An arginine stood out at this site, set in a helix crowded with positive side chains. It belonged to our target, a DUF4890 domain-containing protein from Cyclobacterium.

The target sequence: MKKLIMICALVGATFAQAQAQRQDNRERDPEKMAERMSQRMGEKLDLTTEQEEQLKNLFIEEANKRKEIEEARKEEMKTAKEDHKEKLEAILSPEQLEKWEAEKKEAGDKMRERRKRRRGIDE

The starting minibinder, 76 residues long: SPEDQLVALYEEIADEAIEDVAEEVAMGMDGEEVVVDEADDAKDELLDNSDPELADEVEMMVPYLRLELTDVALAQ

In silico complex, binder last:
């Protein structure tokens, strides 16, 4: 799945439509993304108009299915988070919970700093 | 090629994000927050280090990365 999606993105990627509006428009619009991608593939592969339309519809269908899966997984994670929190509260004192929260924040900050150093952002 | 470079960069960034999510969730951090933060960081890094003409492709990859990271978080 992951490799196939990346290969499809690569095949569609040789012609960029540099529309500043799409970056300013953070609204998720899978139909517009699908249109841009299908048009790029149409130029690269010399697709017919019918093939472009079919590909656009496929990209829309896959984006919608991906959104559904994403929402379902998000609900699973929310439930697991609530269960985890209840179990921790039954074990830890309020003071220990505060220390736990501080440790989590510090770990997250450290992870973000480590990624920045690996990318050379500090120049 | 710029596309091959994007795929290679994605694989490296995804491997690192998976390890970070697994460690942070194992320490008891909020899995939803961790996944969002790591996916956003990965997106920024991809955009900063790849051909700007591939921005649509990066946007398309990020939801799949987020889904994979969610699975990692749930497995902890």
């Amino acid at each position: 799945m992951k490799k196939l999606i990346m290969i499809c993105a690569l095949v569609g990627a040789t012609f960029a439509q540099a529309q500043a509006q799409r970056q300013d428009n953070r609204e998720r619009d899978p139909e517009k993304m699908a249109e841009r991608m299908s048009q790029r593939m149409g130029e690269k592969l010399d697709l017919t108009t019918e093939q472009e339309e079919q590909l656009k519809n496929l990209f829309i269908e896959e984006a919608n299915k991906r959104k559904e899966i994403e929402e379902a997984r998000k609900e699973e994670m929310k439930t697991a988070k609530e269960d985890h929190k209840e179990k921790l509260e039954a074990i830890l004192s309020p003071e220990q919970l505060e220390k736990w929260e501080a440790e989590k924040k510090e770990a997250g900050d450290k992870m973000r700093e480590r990624r920045k150093r690996r990318r050379g952002i500090d120049e | 090629s710029p596309e091959d470079q994007l795929v290679a960069l994605y694989e490296e960034i995804a491997d690192e994000a998976i390890e970070d999510v697994a460690e942070e969730v194992a320490m008891g951090m909020d899995g939803e927050e961790v996944v969002v933060d790591e996916a956003d960081d990965a997106k920024d890094e991809l955009l900063d280090n790849s051909d700007p003409e591939l921005a649509d492709e990066v946007e398309m990859m990020v939801p799949y990365l987020r889904l994979e990271l969610t699975d990692v978080a749930l497995a902890q």

Every structure and outcome here was computed, and no affinity was measured. Substitutions were always in the binder, and the partners they touched were the target's. Each candidate was compared with the parent sequence, the best design up to that point.

## Candidate 1

We began with tryptophan in place of loop residue Asp30 and tyrosine in place of Glu38 in helix 2. The starting binder had no reliable placement, so their original contacts were unknown. Computed binding stayed about level, and neither substitution was kept. Trp30 lay against Ala80 and His84, and Tyr38 against Arg115, to no evident benefit.

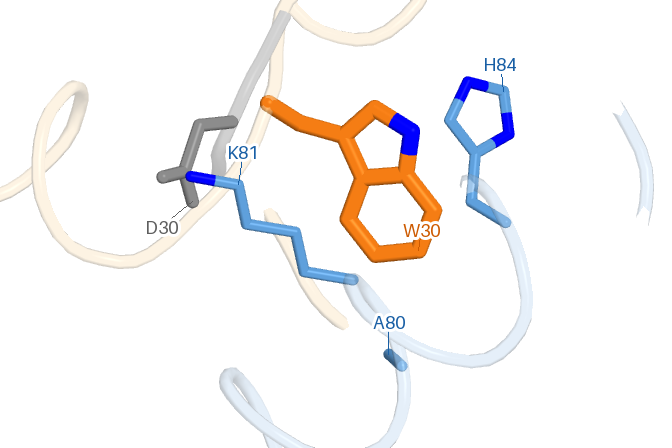
Tryptophan in place of Asp30 near target Ala80, Lys81 and His84, with the old side chain gray, the new one orange and the target blue. Only one of the repeated predictions is pictured each time, with dashes for its possible hydrogen bonds; the text goes by what most predictions agree on, which may be fewer bonds.

## Candidate 2

Helix 3 received glutamine in place of Asp56 and tryptophan in place of Asp71. This candidate was predicted to bind worse. Its placement remained uncertain, though losing acids may have been costly against such a basic target.

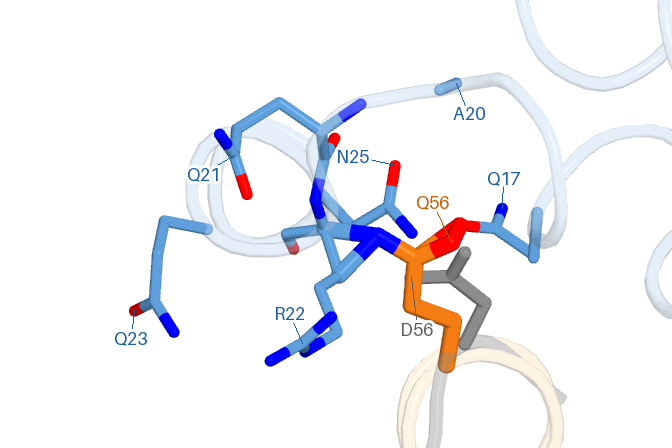
Glutamine in place of Asp56 near target Gln21 and Arg22, with the old binder overlaid on the new pose.

## Candidate 3

Next came lysine in place of Gly31 in helix 2 and aspartate in place of Ala73 in helix 3. Computed binding went down, with no trustworthy pose to explain why.

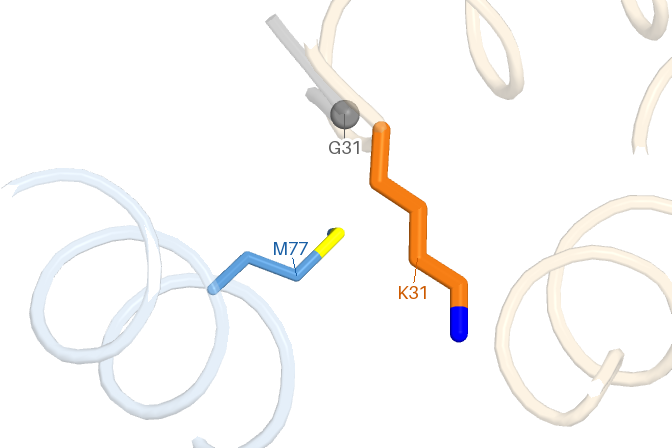
Lysine in place of Gly31 near target Met77.

## Candidate 4

Valine in place of Ile13 shortened a side chain in helix 1. The prediction hardly moved and the pose stayed unresolved, so the starting design remained the parent sequence.

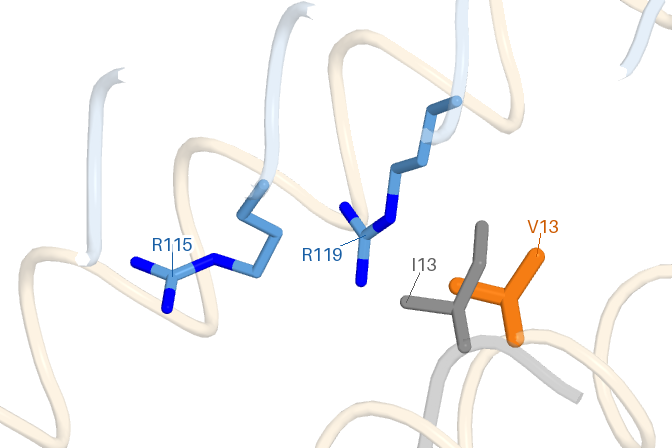
Valine in place of Ile13, shown with target Arg115 and Arg119.

## Candidate 5

This candidate combined glutamine in place of loop residue Met29, arginine in place of Lys43 in helix 2, and aspartate in place of Tyr64 in helix 3. It was expected to be a stronger binder and became the parent sequence.

Now there was a pose to read. Gln29 hydrogen-bonded to the backbone of Lys104 and touched Gly108, while Asp64 formed a salt bridge with Arg66. These pairings plausibly outweighed repulsion between Arg43 and the target's Arg28, although no substitution was tested alone.

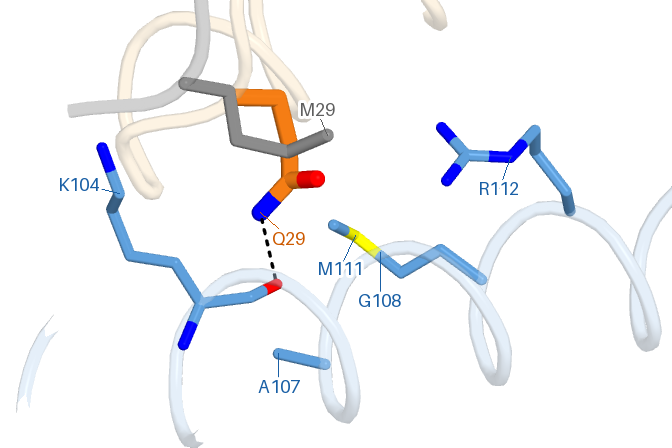
Glutamine in place of Met29 near target Lys104, Gly108 and Met111.

## Candidate 6

Phenylalanine went in place of Leu74, a helix 3 residue resting against Glu76 and Met77. The result was a poorer predicted binder. The ring met the same partners, so perhaps leucine's smaller, branched shape fitted them better.

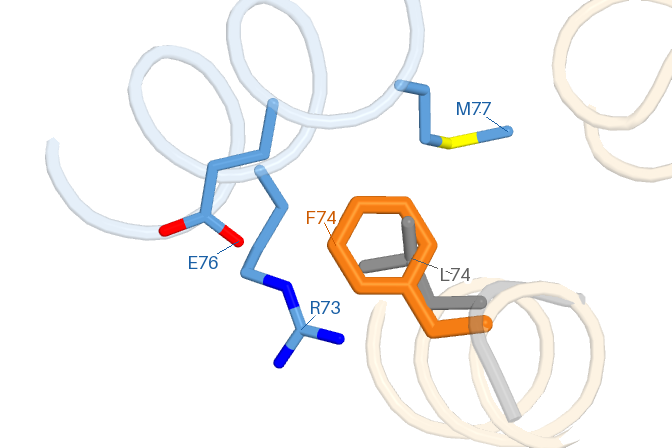
Phenylalanine in place of Leu74 near target Arg73, Glu76 and Met77.

## Candidate 7

Here we had tryptophan in place of Tyr10, tyrosine in place of Glu57, and arginine in place of Leu74. Tyr10, in helix 1, had lacked a consistent partner; in helix 3, Glu57 had paired with Arg40, and Leu74 had touched Glu76 and Met77.

Computed binding fell, and the binder's placement became uncertain again. Removing a salt bridge and charging a hydrophobic contact could both have contributed.

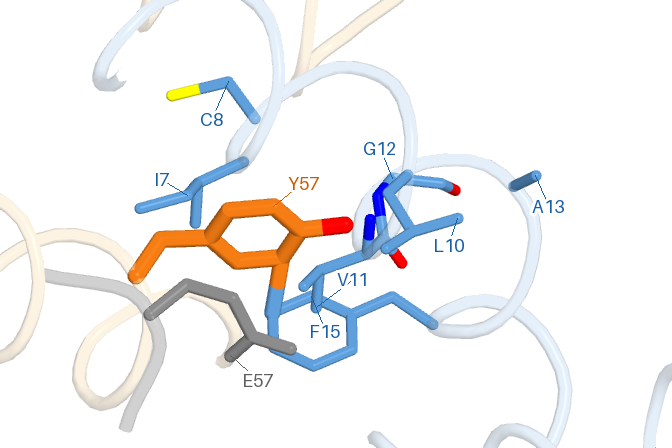
Tyrosine in place of Glu57, shown with target Ile7, Val11 and Ala13.

## Candidate 8

Methionine in place of Glu23 in helix 1 came with tryptophan in place of Asp64. The glutamate had touched Met111, and the aspartate had bridged to Arg66. This candidate was inferior by the score.

The binder shifted, leaving Met23 without a regular partner. Trp64 leaned on Arg66, probably a poor exchange for the charge pairing.

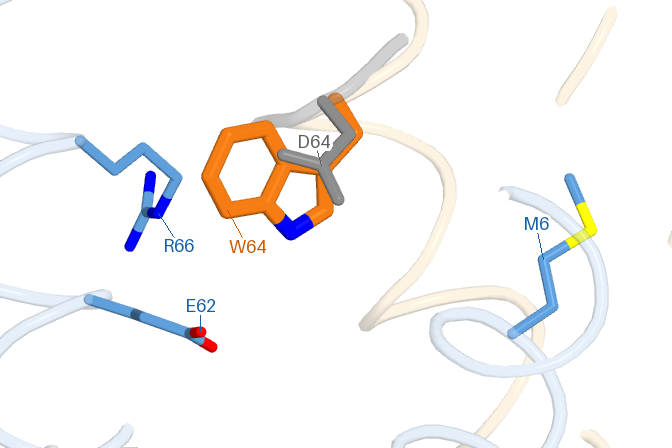
Tryptophan in place of Asp64 near target Met6, Glu62 and Arg66.

## Candidate 9

Aspartate went in place of Glu3 in helix 1, and tyrosine in place of the binder's own Arg66 in helix 3. Glu3 had touched Ala13 and paired with Lys44; the arginine had paired with Glu70. Predicted binding was essentially unchanged, and the parent sequence stood.

Asp3 touched Leu10 and Ala13, and Tyr66 lay against Glu70. A new bridge from binder Asp41 to Arg115 may have offset those lost.

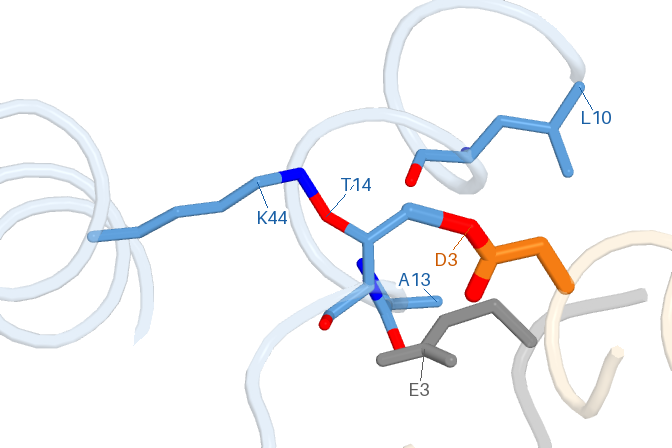
Aspartate in place of Glu3 near target Leu10, Ala13 and Lys44.

## Candidate 10

Phenylalanine in place of Glu3 changed that same neighbor of Ala13 and Lys44, this time alone. It roughly tied by the score and was not kept. The binder moved and Phe3 found no lasting contact, suggesting that the Lys44 bridge was dispensable.

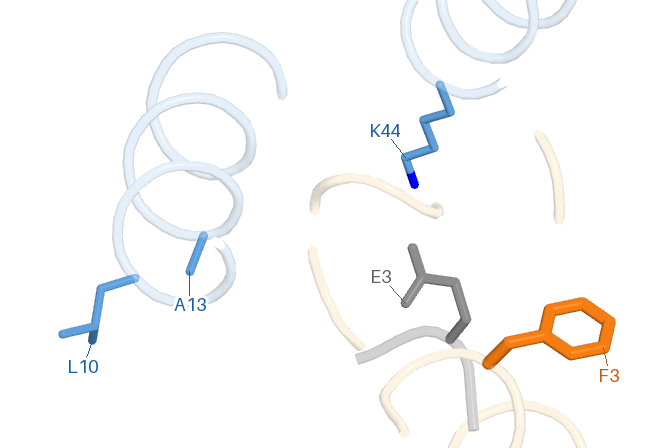
Phenylalanine in place of Glu3, shown with target Leu10, Ala13 and Lys44.

## Candidate 11

Valine in place of Glu38 accompanied glycine in place of Pro63 in helix 3. Glu38 had bridged to Arg115, and Pro63 had rested on the target's Arg66. Computed binding went up, and both substitutions were carried forward.

Val38 still touched Arg115, while Gly63 only grazed its partner. As the binder repositioned, its Asp41 traded Arg119 for bridges to Arg115 and Lys116. Removing a proline may have relaxed the helix, but either substitution could have driven the gain.

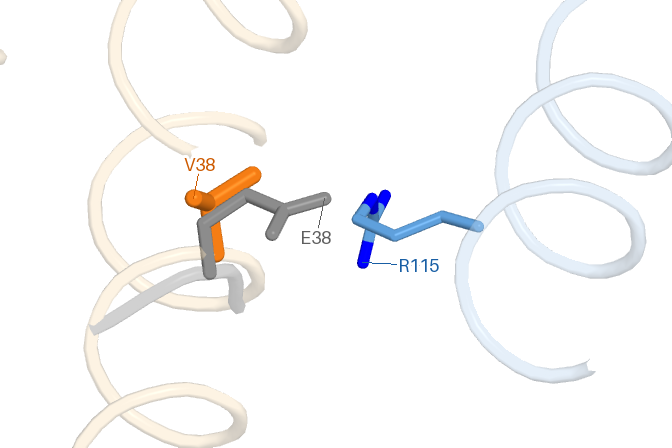
Valine in place of Glu38 beside target Arg115.

## Candidate 12

Then came glycine in place of Ala17, which had no stable contact from helix 1, and tyrosine in place of Glu45, which touched Arg119 from helix 2. The candidate was predicted to bind about equally well and was set aside. Gly17 remained unengaged and Tyr45 still met Arg119, which probably explained the tie.

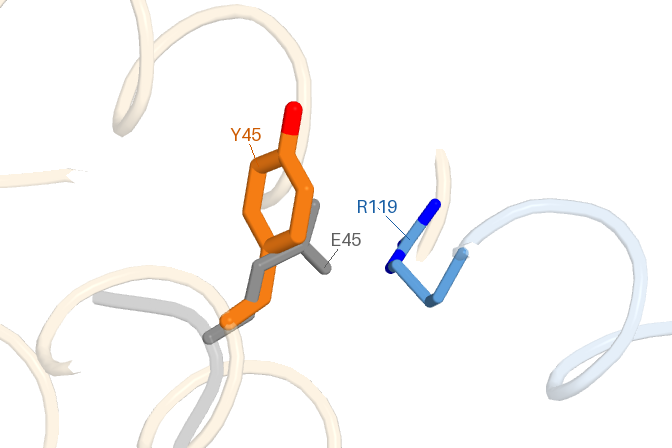
Tyrosine in place of Glu45 beside target Arg119.

## Candidate 13

Glutamate went in place of Asp56, and asparagine in place of Asp71. Asp56 had bridged to Arg36 and Arg40 while touching Met33 and Met37; Asp71 had paired with Arg73. The candidate was expected to be a weaker binder.

Glu56 kept its bridges but lost Met37, and neutral Asn71 offered Arg73 only a hydrogen bond. The pose moved, separating binder Asp41 from Lys116. Side-chain length, charge or both may have mattered.

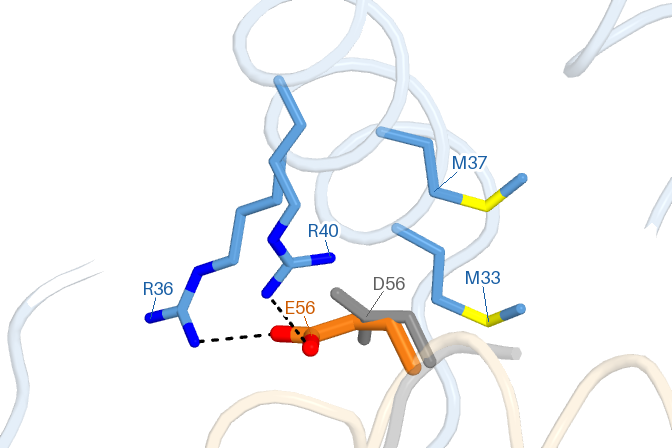
Glutamate in place of Asp56 among target Met33, Arg36, Met37 and Arg40.

## Candidate 14

Glutamine went in place of Thr70, which sat against Arg73 and Met77 from helix 3. This candidate was predicted to bind far better and became the parent sequence.

Gln70 kept those contacts and also reached the target's Glu70, hydrogen-bonding to its backbone. The binder resettled, bringing its Asp48 to Arg22, its Pro52 to Gln21, and its Leu67 backbone into a hydrogen bond with Arg73. The longer amide side chain probably supplied an anchor beyond threonine's reach.

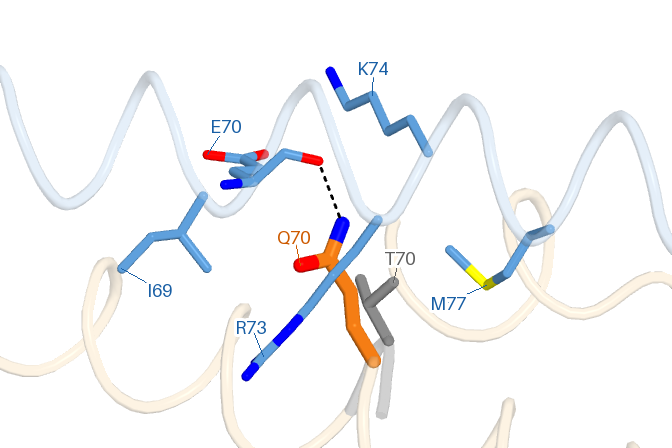
Glutamine in place of Thr70 near target Glu70, Arg73 and Met77.

## Candidate 15

Tryptophan in place of Asp37 in helix 2 joined tyrosine in place of Glu59 and valine in place of Gln70 in helix 3. The acids had paired with Arg115 and Arg28, respectively, and the glutamine with Glu70's backbone. Computed binding went down sharply.

Trp37 lay across Met111, Arg112 and Arg115; Tyr59 touched Arg28 and hydrogen-bonded to Asn25's backbone; Val70 retained only Arg73 and Met77. In the altered pose, the new contacts apparently could not repay the lost salt bridges and glutamine hydrogen bond.

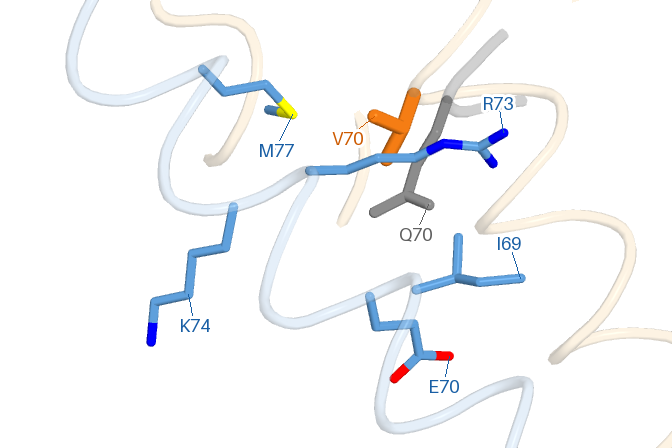
Valine in place of Gln70 near target Glu70, Arg73 and Met77.

## Candidate 16

Arginine went in place of Glu32, which touched Lys74 and Met77 from helix 2, and asparagine in place of Asp51, a loop residue without a regular partner. This was a poorer predicted binder.

Arg32 met Met77 and Lys78, and Asn51 reached Phe15, but binder Asp37 and Asp48 lost their salt bridges. A less negative binder may have suited this basic surface less well.

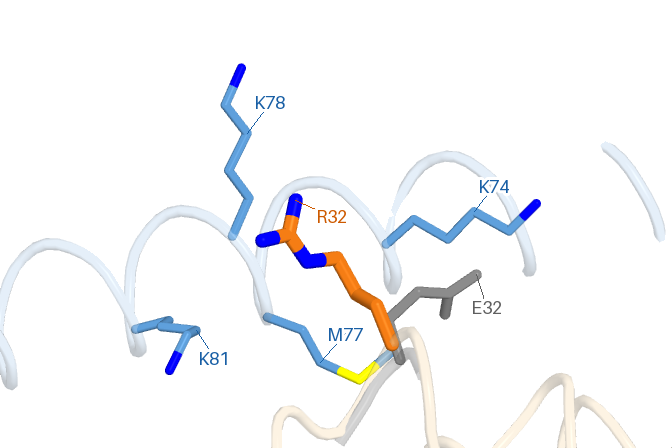
Arginine in place of Glu32 near target Lys74, Met77 and Lys78.

## What the predictions favored

The best design was candidate 14, far superior to the start by the score and with a confidently modelled interface. It carried Gln29, Val38, Arg43, Gly63, Asp64 and Gln70.

Its sequence: SPEDQLVALYEEIADEAIEDVAEEVAMGQDGEEVVVDVADDARDELLDNSDPELADEVEMMVGDLRLELQDVALAQ

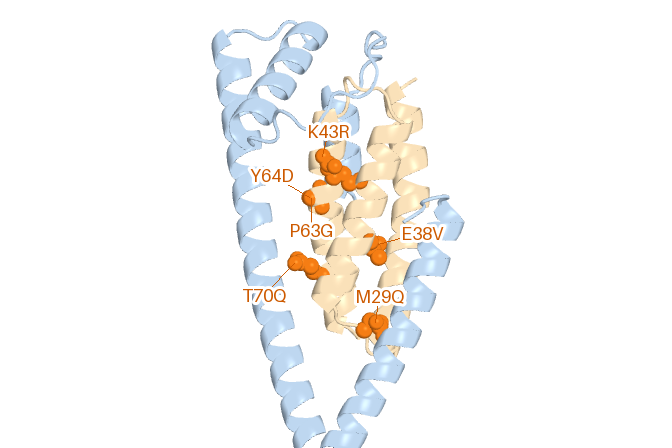
The final complex, with the target pale blue, the binder pale orange and side chains changed from the start as orange spheres.

The predictions favored an acidic binder facing the target's arginines. Helix 3 carried much of the interface: Asp56 and Glu57 faced the Arg36 and Arg40 patch, Glu59 met Arg28, Asp64 met Arg66, and Asp71 met Arg73. Acids on the other helices, including Asp20, Asp37 and Asp41, engaged the basic stretch around Arg115, our opening arginine.

The clearest single preference was glutamine at binder position 70, long enough to hydrogen-bond to the target's backbone. Leucine was favored over phenylalanine at 74, while position 3 was tolerant. Gln29, Val38 and Gly63 were supported only in combinations. So was the main caution: candidates that traded helix 3's arginine-facing acids for aromatic or other neutral side chains were consistently predicted to bind worse.